# Nanobody substitutions against a Eubacteriales HEAT repeat protein

The target was a HEAT repeat domain-containing protein from Eubacteriales.

Target sequence: MIFGDKSKKIETYAKKGKSAKIIPLLTDRKKDVRMSAIKALGNIGDDHCVNNLLLLLGDPDPEIRRQTAASLGDIGKDVCKTHLQSRVKQETDEKVLDAMHDSIMRISAKVGYVK

Starting nanobody, numbered sequentially along the chain: QVQLVESGGGSVQAGGSLRLSCAASGKTSDLKAIGWFRQAPGKEREGVAALHLRSLITYYADSVKGRFTVSLDNAKNTVYLQMNSLKPEDTALYYCAASKRSSSYLLPPEKYDYWGQGTQVTVSA

Predicted structure:
């Protein structure tokens, strides 16, 4: 019940691009809320989203790191790719590595397109 | 099943160059990495270089770093190993191998699922 309310607020804030309202939820007690916030910041993609998501590449929970890598891939900025390439060297979880490699590929395809 | 076929081996003098090819065929969709290994007579098989097939991140053994380059031709399903500044100690049977695993480093031979037959590289002084 309470998770459902925060999930709906996260969706509303994401549609309006209000990353500042979502960022505090990255430290919510409930993991499902933190995961939803990470996904939503990936859909907004402003500099605040990037900076906060980059910190989460070091989170002790591999599922948080995996979703963070995926969200950085969704943002698609070159700075995201650079940090993912560096963090791959330190990562040990195979599912997180898969997400990092996939996001690097997605960003490379996007950034390589010059018009 | 996946088939890997190496080519491009041969004899060169020290300081020379060779390019090895590894052509992959069969059910390649689950592959994450292609690695190059070598085995000199009386020695254990050792990792030389690897390429992650999605991110194109490369890994090299310290002994070859700066001299060897791995690359991918997606259209031909072929991975290359460009070997420059060759030394007599590079003499070995070179194998390509494919892994279903992602990694942050050169994977050891036991983590590779498919192997080619090998191609000989001989570097004379």
């Amino acid at each position: 019940m309470i998770f459902g309310d925060k999930s709906k607020k996260i969706e509303t804030y994401a549609k309006k691009g209000k990353s500042a309202k979502i960022i505090p939820l990255l430290t919510d007690r409930k993991k499902d809320v933190r995961m939803s916030a990470i996904k939503a910041l990936g859909n907004i993609g402003d500099d605040h989203c990037v900076n906060n998501l980059l910190l989460l590449l070091g989170d002790p929970d591999p599922e948080i790191r995996r979703q963070t890598a995926a969200s950085l891939g969704d943002i698609g900025k070159d700075v995201c790719k650079t940090h993912l390439q560096s963090r791959v060297k330190q990562e040990t979880d195979e599912k997180v590595l898969d997400a990092m490699h996939d996001s690097i590929m997605r960003i490379s395809a996007k950034v390589g397109y010059v018009k | 099943q996946v088939q890997l076929v190496e080519s491009g081996g041969g004899s060169v003098q020290a300081g020379g160059s060779l390019r090895l090819s590894c052509a992959a065929s069969g059910k390649t969709s689950d592959l994450k990495a292609i690695g190059w290994f070598r085995q000199a007579p009386g020695k254990e098989r050792e990792g030389v270089a690897a390429l992650h097939l999605r991110s194109l991140i490369t890994y090299y053994a310290d002994s070859v770093k700066g001299r060897f380059t791995v690359s991918l031709d997606n259209a031909k399903n072929t991975v290359y190993l460009q070997m420059n500044s060759l030394k007599p100690e590079d003499t070995a049977l070179y194998y390509c191998a494919a892994s279903k695993r992602s990694s942050s480093y050169l994977l050891p031979p036991e983590k590779y699922d498919y192997w080619g037959q090998g191609t000989q590289v001989t570097v004379s002084a």

Every structure and outcome here was computed, and none was measured.

## p.Ser102His

The binder's Ser102, in CDR3, lay against the target's Leu97 and Asp98 and hydrogen-bonded to the aspartate. The histidine mutant was predicted to bind far more weakly than the starting design, which remained the incumbent. No reliable complex emerged. An imidazole ring may have been too large for a spot so close to the target's helix.

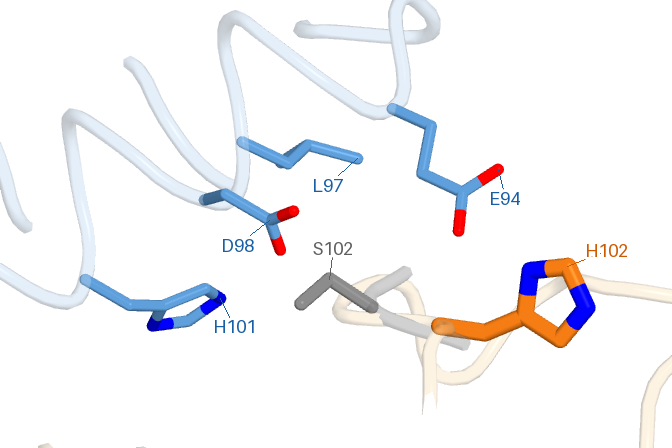
The p.Ser102His substitution beside target Glu94, Leu97, Asp98 and His101, with the old side chain gray, the new one orange and target residues blue. In every panel, a dashed line is a polar contact in that particular model; some don't hold up in repeat predictions, and the text doesn't count them.

## p.Ser102Tyr

Tyrosine replaced the same serine, the partner of target Leu97 and Asp98. Predicted binding was again far weaker, with no dependable pose, and the incumbent stayed. Tyrosine keeps a hydroxyl, but at the end of a rigid ring, probably too far out to reproduce serine's hydrogen bond.

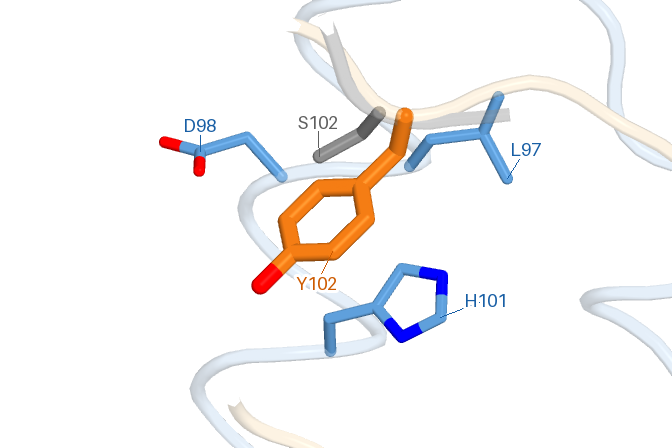
The p.Ser102Tyr substitution with target Leu97, Asp98 and His101.

## p.Arg54Lys + p.Ile57Val + p.Ser99Ala

In CDR2, Arg54 formed a salt bridge with target Asp102 and rested against it and Met105, while Ile57 contacted target Val88 and His101. Ser99 of CDR3 had no lasting contact.

This mutant was predicted to bind more tightly and became the incumbent. Lys54 kept the salt bridge and the Met105 contact, Val57 kept both partners, and Ala99 stayed off the target. The backbone of binder Thr58 gained a hydrogen bond to target Lys89, while binder Ser102 left Leu97. Slimmer side chains of similar chemistry may have let CDR2 settle better, but no substitution was isolated.

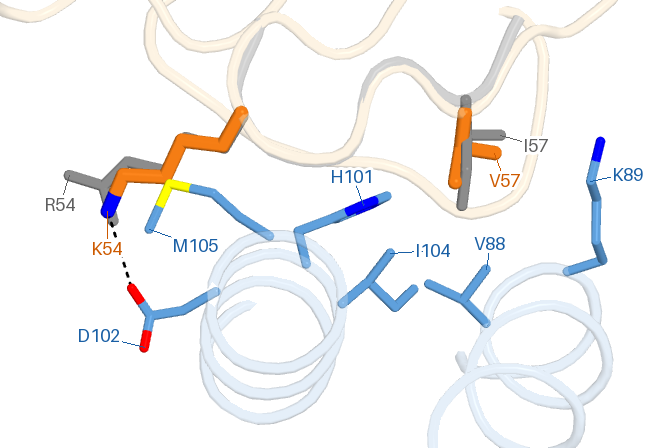
The p.Arg54Lys and p.Ile57Val substitutions with target Val88, Lys89, His101, Asp102, Ile104 and Met105.

## p.Asp30Ser + p.Ile34Met + p.Lys100Glu

The binder's Asp30 and Ile34, in CDR1, made no persistent contact, and its Lys100 only grazed target Glu94. Predicted binding was essentially unchanged, so the incumbent was retained. None of the new side chains engaged the target, although binder Ser104 came to rest against Glu91. Even the charge reversal seemed tolerated, probably because it lay at the margin.

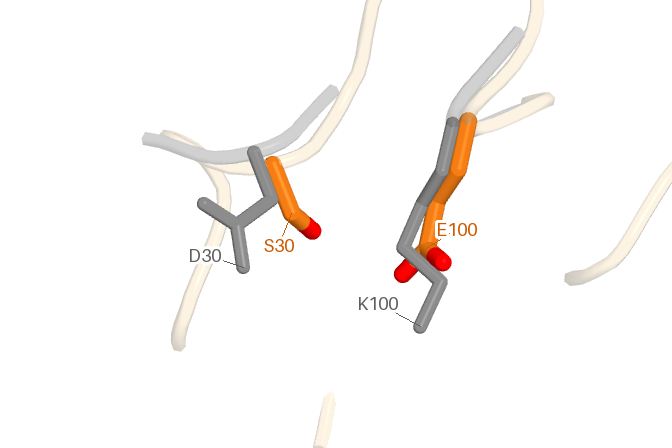
The p.Lys100Glu and p.Asp30Ser substitutions, with no target residue near enough to draw.

## p.Ser104Thr

The binder's Ser104 touched target Lys89 and hydrogen-bonded to the backbone of Glu91, a loop residue. With threonine, the nanobody was predicted to bind more tightly, and this mutant took over as incumbent.

Thr104 itself held no steady contact. Instead, target Glu94 accepted hydrogen bonds from the backbone of binder Ser102 and from the backbone and side chain of Ser103, while the Thr58 bond to target Lys89 disappeared. The added methyl group may have favored a different seating of CDR3.

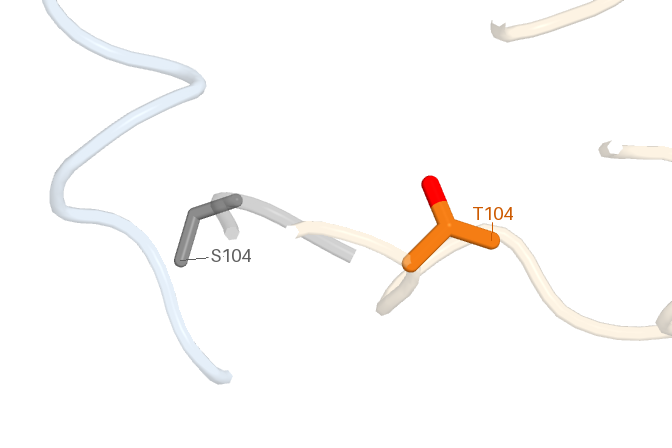
The p.Ser104Thr substitution, with the old binder laid onto the new pose and no target residue near enough to draw.

## p.Ser102Arg

The binder's Ser102 now hydrogen-bonded to target Asp98, lay against Leu97 and reached Glu94 through its backbone. Arginine gave far weaker predicted binding and was not kept. The complex could not be modelled with confidence. A positive charge might seem suited to these acidic neighbors, but size apparently mattered more.

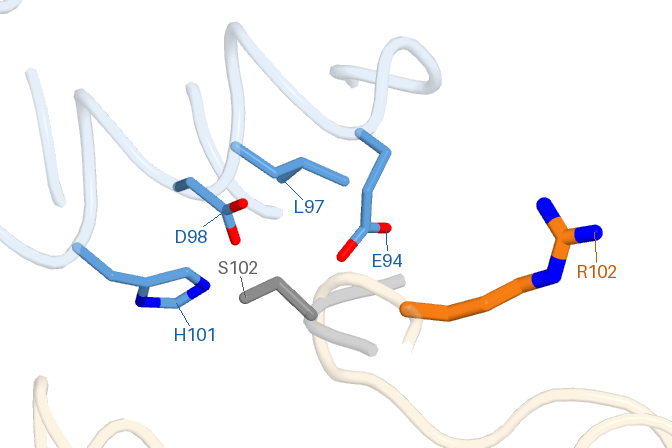
The p.Ser102Arg mutant laid onto the earlier design's pose, with target Glu94, Leu97, Asp98 and His101.

## p.Pro108Lys

The binder's Pro108, in CDR3, had no regular contact with the target. The lysine mutant was predicted to bind more tightly and replaced the incumbent.

Lys108 also stayed clear of the target, but other contacts changed. Binder Thr58 and Thr104 engaged target Lys89, and binder Arg101 formed a salt bridge with Glu94, which lost its hydrogen bonds to Ser102 and Ser103. Removing proline's backbone constraint may have let the loop rearrange, and added positive charge could suit this acidic face.

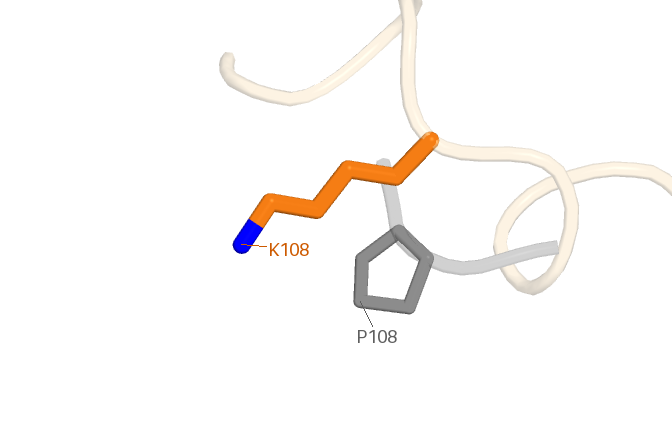
The p.Pro108Lys substitution, with no target residue near enough to draw.

## p.His52Tyr

The binder's His52, in CDR2, sat against target His101. Tyrosine was predicted to bind more weakly, leaving the incumbent in place. Tyr52 still touched His101, so no lost contact explained the decline. The larger ring may simply have fitted less well.

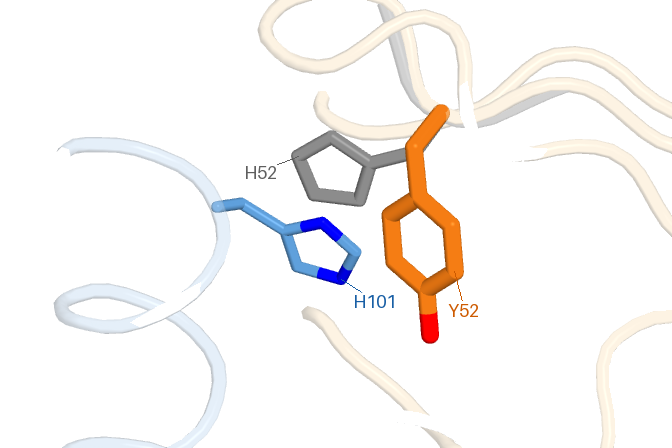
The p.His52Tyr substitution with target His101.

## p.Ile34Met

The binder's Ile34, which lacked a stable target contact, was now changed alone. Predicted binding stayed about the same, and methionine was not adopted. Met34 likewise made no contact, consistent with a neutral exchange of hydrophobic residues outside the interface.

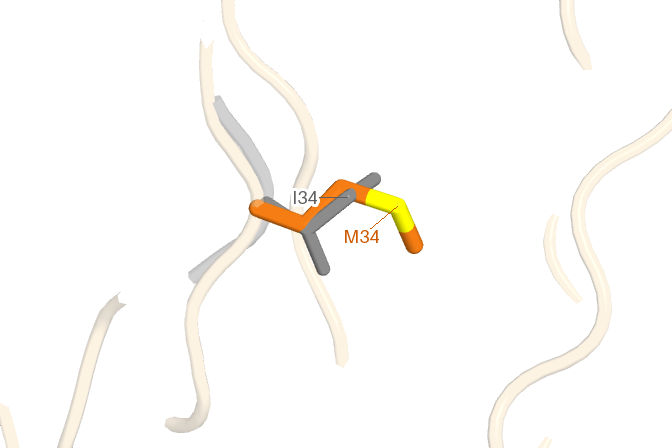
The p.Ile34Met substitution, with no target residue near enough to draw.

## p.Thr58Val

The binder's Thr58 hydrogen-bonded to target Lys89 through its backbone. The valine mutant was predicted to bind far more weakly and was discarded. That bond survived, so the contacts did not account for the result. Valine has nearly threonine's shape but no hydroxyl, a group that may have helped organize CDR2.

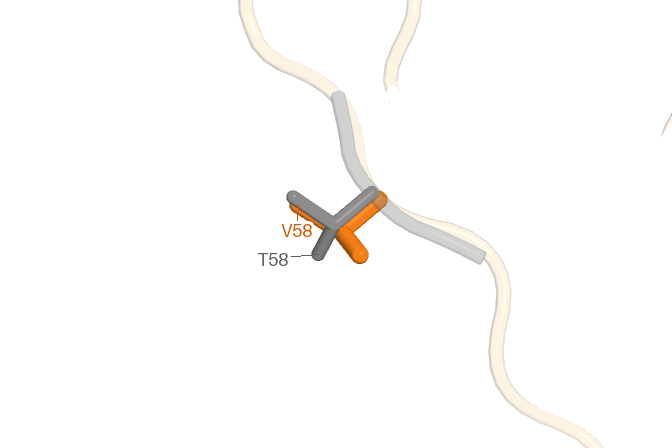
The p.Thr58Val substitution, with no target residue near enough to draw.

## p.His52Tyr + p.Tyr59Asn + p.Ser102Ile

The binder's His52 touched target His101, Tyr59 lay against Lys89, and Ser102 hydrogen-bonded to Asp98. Together the substitutions gave far weaker predicted binding, and the incumbent held.

Tyr52 kept its partner, but Asn59 made no steady contact and the Thr58 bond to Lys89 was lost. Ile102 pressed against target Glu94, Leu97, Asp98 and His101 without serine's hydrogen bond. Broader contact evidently did not compensate, though any of the substitutions could have contributed to the loss.

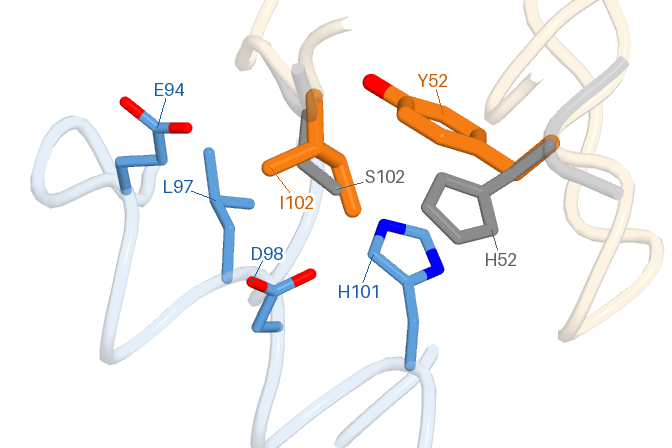
The p.Ser102Ile and p.His52Tyr substitutions with target Glu94, Leu97, Asp98 and His101.

## p.Leu56Ile + p.Val57Glu + p.Ser102Arg

The binder's Leu56 had no lasting contact, Val57 nestled against target Val88, His101 and Ile104, and Ser102 bonded to Asp98. This mutant was predicted to bind far more weakly and was set aside. It yielded no credible pose. Glutamate would put a charge on a largely hydrophobic patch, but Arg102 alone had already caused a similar decline, so the cost of Glu57 remained unknown.

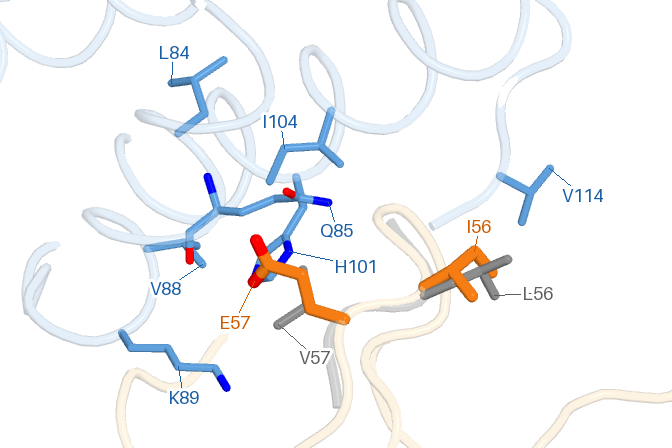
The p.Val57Glu and p.Leu56Ile substitutions laid onto the earlier design's pose, with target residues including Val88, His101 and Ile104.

## p.His52Tyr + p.Ser55Leu + p.Ser102His

The binder's His52 and Ser55 both touched target His101, with Ser55 also hydrogen-bonding to it and contacting Ile104. Binder Ser102 bonded to Asp98. Far weaker binding was predicted, and the incumbent was unchanged. The pose was uncertain. Leucine cannot supply serine's side-chain hydrogen bond, but both accompanying substitutions had been unfavorable alone and could have explained the result.

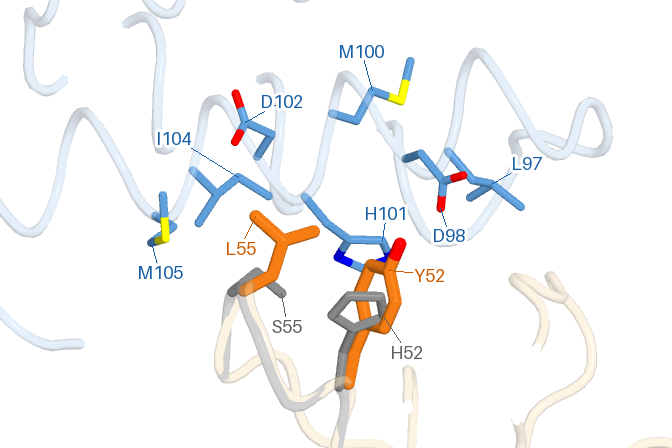
The p.Ser55Leu and p.His52Tyr substitutions laid onto the earlier design's pose, with target residues including Asp98, His101, Ile104 and Met105.

## p.Asp30Ser + p.Lys100Glu + p.Thr104Ser + p.Tyr105Gln

The binder's Asp30 and Lys100 had no steady contacts. Its Thr104 now touched target Lys89 and hydrogen-bonded to the Glu91 backbone, while Tyr105 just brushed Thr92. The combination was predicted to bind more tightly and became the incumbent.

The restored Ser104 kept threonine's contacts and added target Gln90, while Ser30, Glu100 and Gln105 stayed off the target. The substitutions at 30 and 100 had been part of a neutral mutant, which pointed tentatively to 104 or 105. Since threonine had earlier outperformed serine, the preference at 104 may have depended on the surrounding loop.

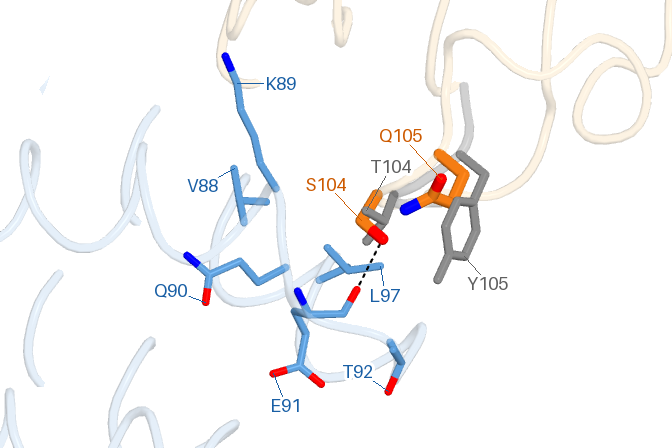
The p.Thr104Ser and p.Tyr105Gln substitutions with target Val88, Lys89, Gln90, Glu91, Thr92 and Leu97.

## p.Ser55His + p.Arg101Lys + p.Ser104Ile

The binder's Ser55 bonded to target His101 and touched Ile104, its Arg101 formed a salt bridge with Glu94, and its Ser104 engaged target residues Lys89 to Glu91. Predicted binding became far weaker, so none of the substitutions was carried forward. No trustworthy complex was obtained. Lysine preserved the charge, making the replacement of small hydroxyl residues by bulky ones a plausible, though unproven, cause.

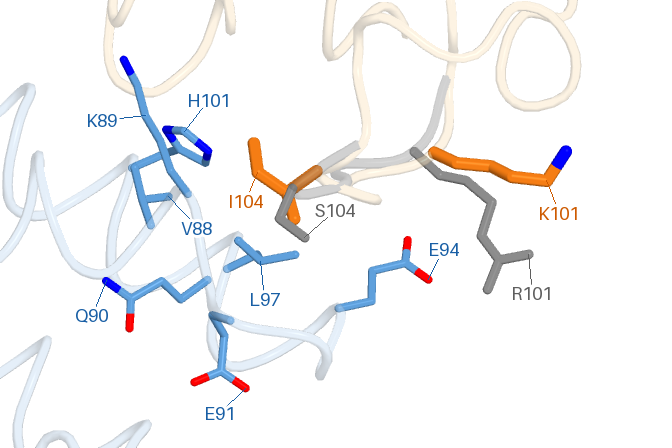
The p.Ser104Ile and p.Arg101Lys substitutions laid onto the earlier design's pose, with target residues including Lys89, Gln90, Glu91 and Glu94.

## p.Lys32Arg + p.Lys54Ala + p.Arg101His + p.Ser102Arg

The binder's Lys32 (CDR1), Lys54 and Arg101 formed salt bridges with target Asp98, Asp102 and Glu94, respectively. Lys54 also touched Met105, and Ser102 bonded to Asp98. The mutant was predicted to bind far more weakly, and the incumbent stood.

Arg32 kept its salt bridge, but Ala54 only skimmed target Met105, and the binder's new His101 and Arg102 scarcely reached Glu94. Binder Ser103 and Ser104 made backbone hydrogen bonds to Glu94, and Ser103 bonded to Asp98, while Ser104 left Lys89 and Glu91. The lost salt bridges and the bulk at 102 probably outweighed these new bonds.

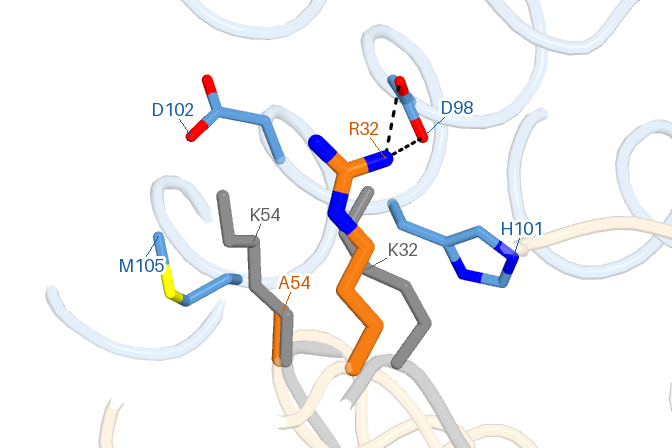
The p.Lys54Ala and p.Lys32Arg substitutions with target Asp98, His101, Asp102 and Met105.

## p.Ser55Ala + p.Tyr59Leu + p.Ser104Ala

The binder's Ser55 and Ser104 hydrogen-bonded to target His101 and the Glu91 backbone, respectively, and its Tyr59 rested on Lys89. This mutant was predicted to bind far more weakly and was not retained. Its placement on the target was unresolved. No side chain grew, so missing hydroxyls or the lost aromatic ring seemed likelier causes than crowding, although their effects could not be separated.

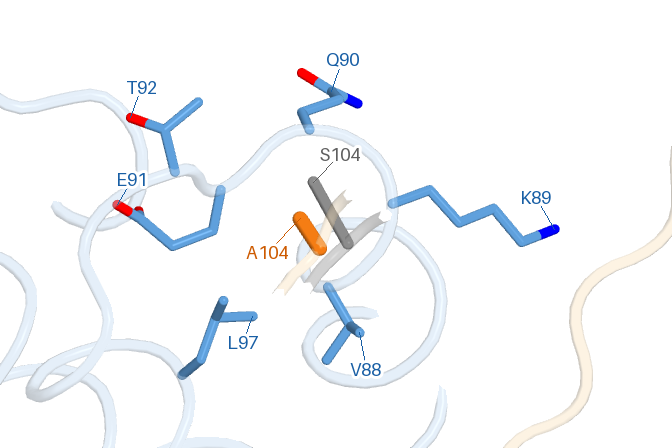
The p.Ser104Ala substitution with target Val88, Lys89, Gln90, Glu91, Thr92 and Leu97.

## The final design and what the predictions favored

The best design carried p.Asp30Ser + p.Arg54Lys + p.Ile57Val + p.Ser99Ala + p.Lys100Glu + p.Tyr105Gln + p.Pro108Lys, with position 104 back at serine. It was predicted to bind far more tightly than the starting nanobody, through a confidently modelled interface.

Final sequence: QVQLVESGGGSVQAGGSLRLSCAASGKTSSLKAIGWFRQAPGKEREGVAALHLKSLVTYYADSVKGRFTVSLDNAKNTVYLQMNSLKPEDTALYYCAAAERSSSQLLKPEKYDYWGQGTQVTVSA

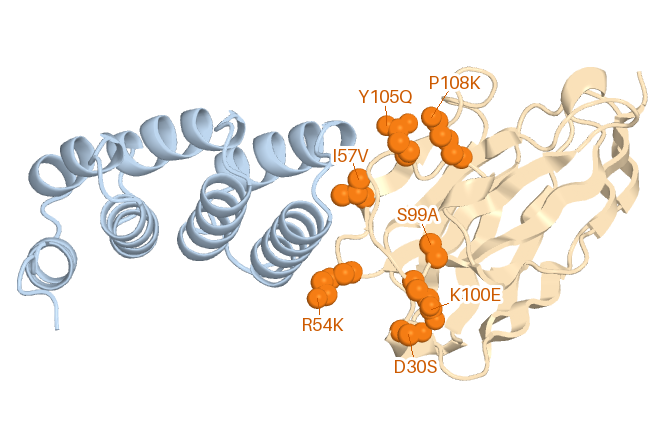
The whole final complex, with the target pale blue, the binder pale orange and side chains that differ from the start as orange spheres.

The predictions favored positive side chains facing the target's acidic helix: binder Lys32 at Asp98, Lys54 at Asp102 and Arg101 at Glu94. Next to these, a compact hydrophobic residue at binder position 57 covered target Val88, His101 and Ile104, and histidine suited position 52 better than tyrosine. Target Lys89 was held by the binder's Tyr59 and the backbone of Thr58, where valine was a poor substitute despite keeping the bond.

Small hydroxyl side chains supplied hydrogen bonds: binder Ser55 to target His101, Ser102 to Asp98, and serine or threonine at 104 to the Glu91 backbone. The clearest thing to avoid was a larger residue at binder position 102, where every replacement came with far weaker predicted binding. Removing the hydroxyls at 55 and 104, the ring at 59 or the charges at 54 and 101, or adding a charge at 57, also looked unfavorable, though only in combined mutants. Predicted gains came with conservative changes at the interface and with CDR3 changes outside it, such as p.Pro108Lys.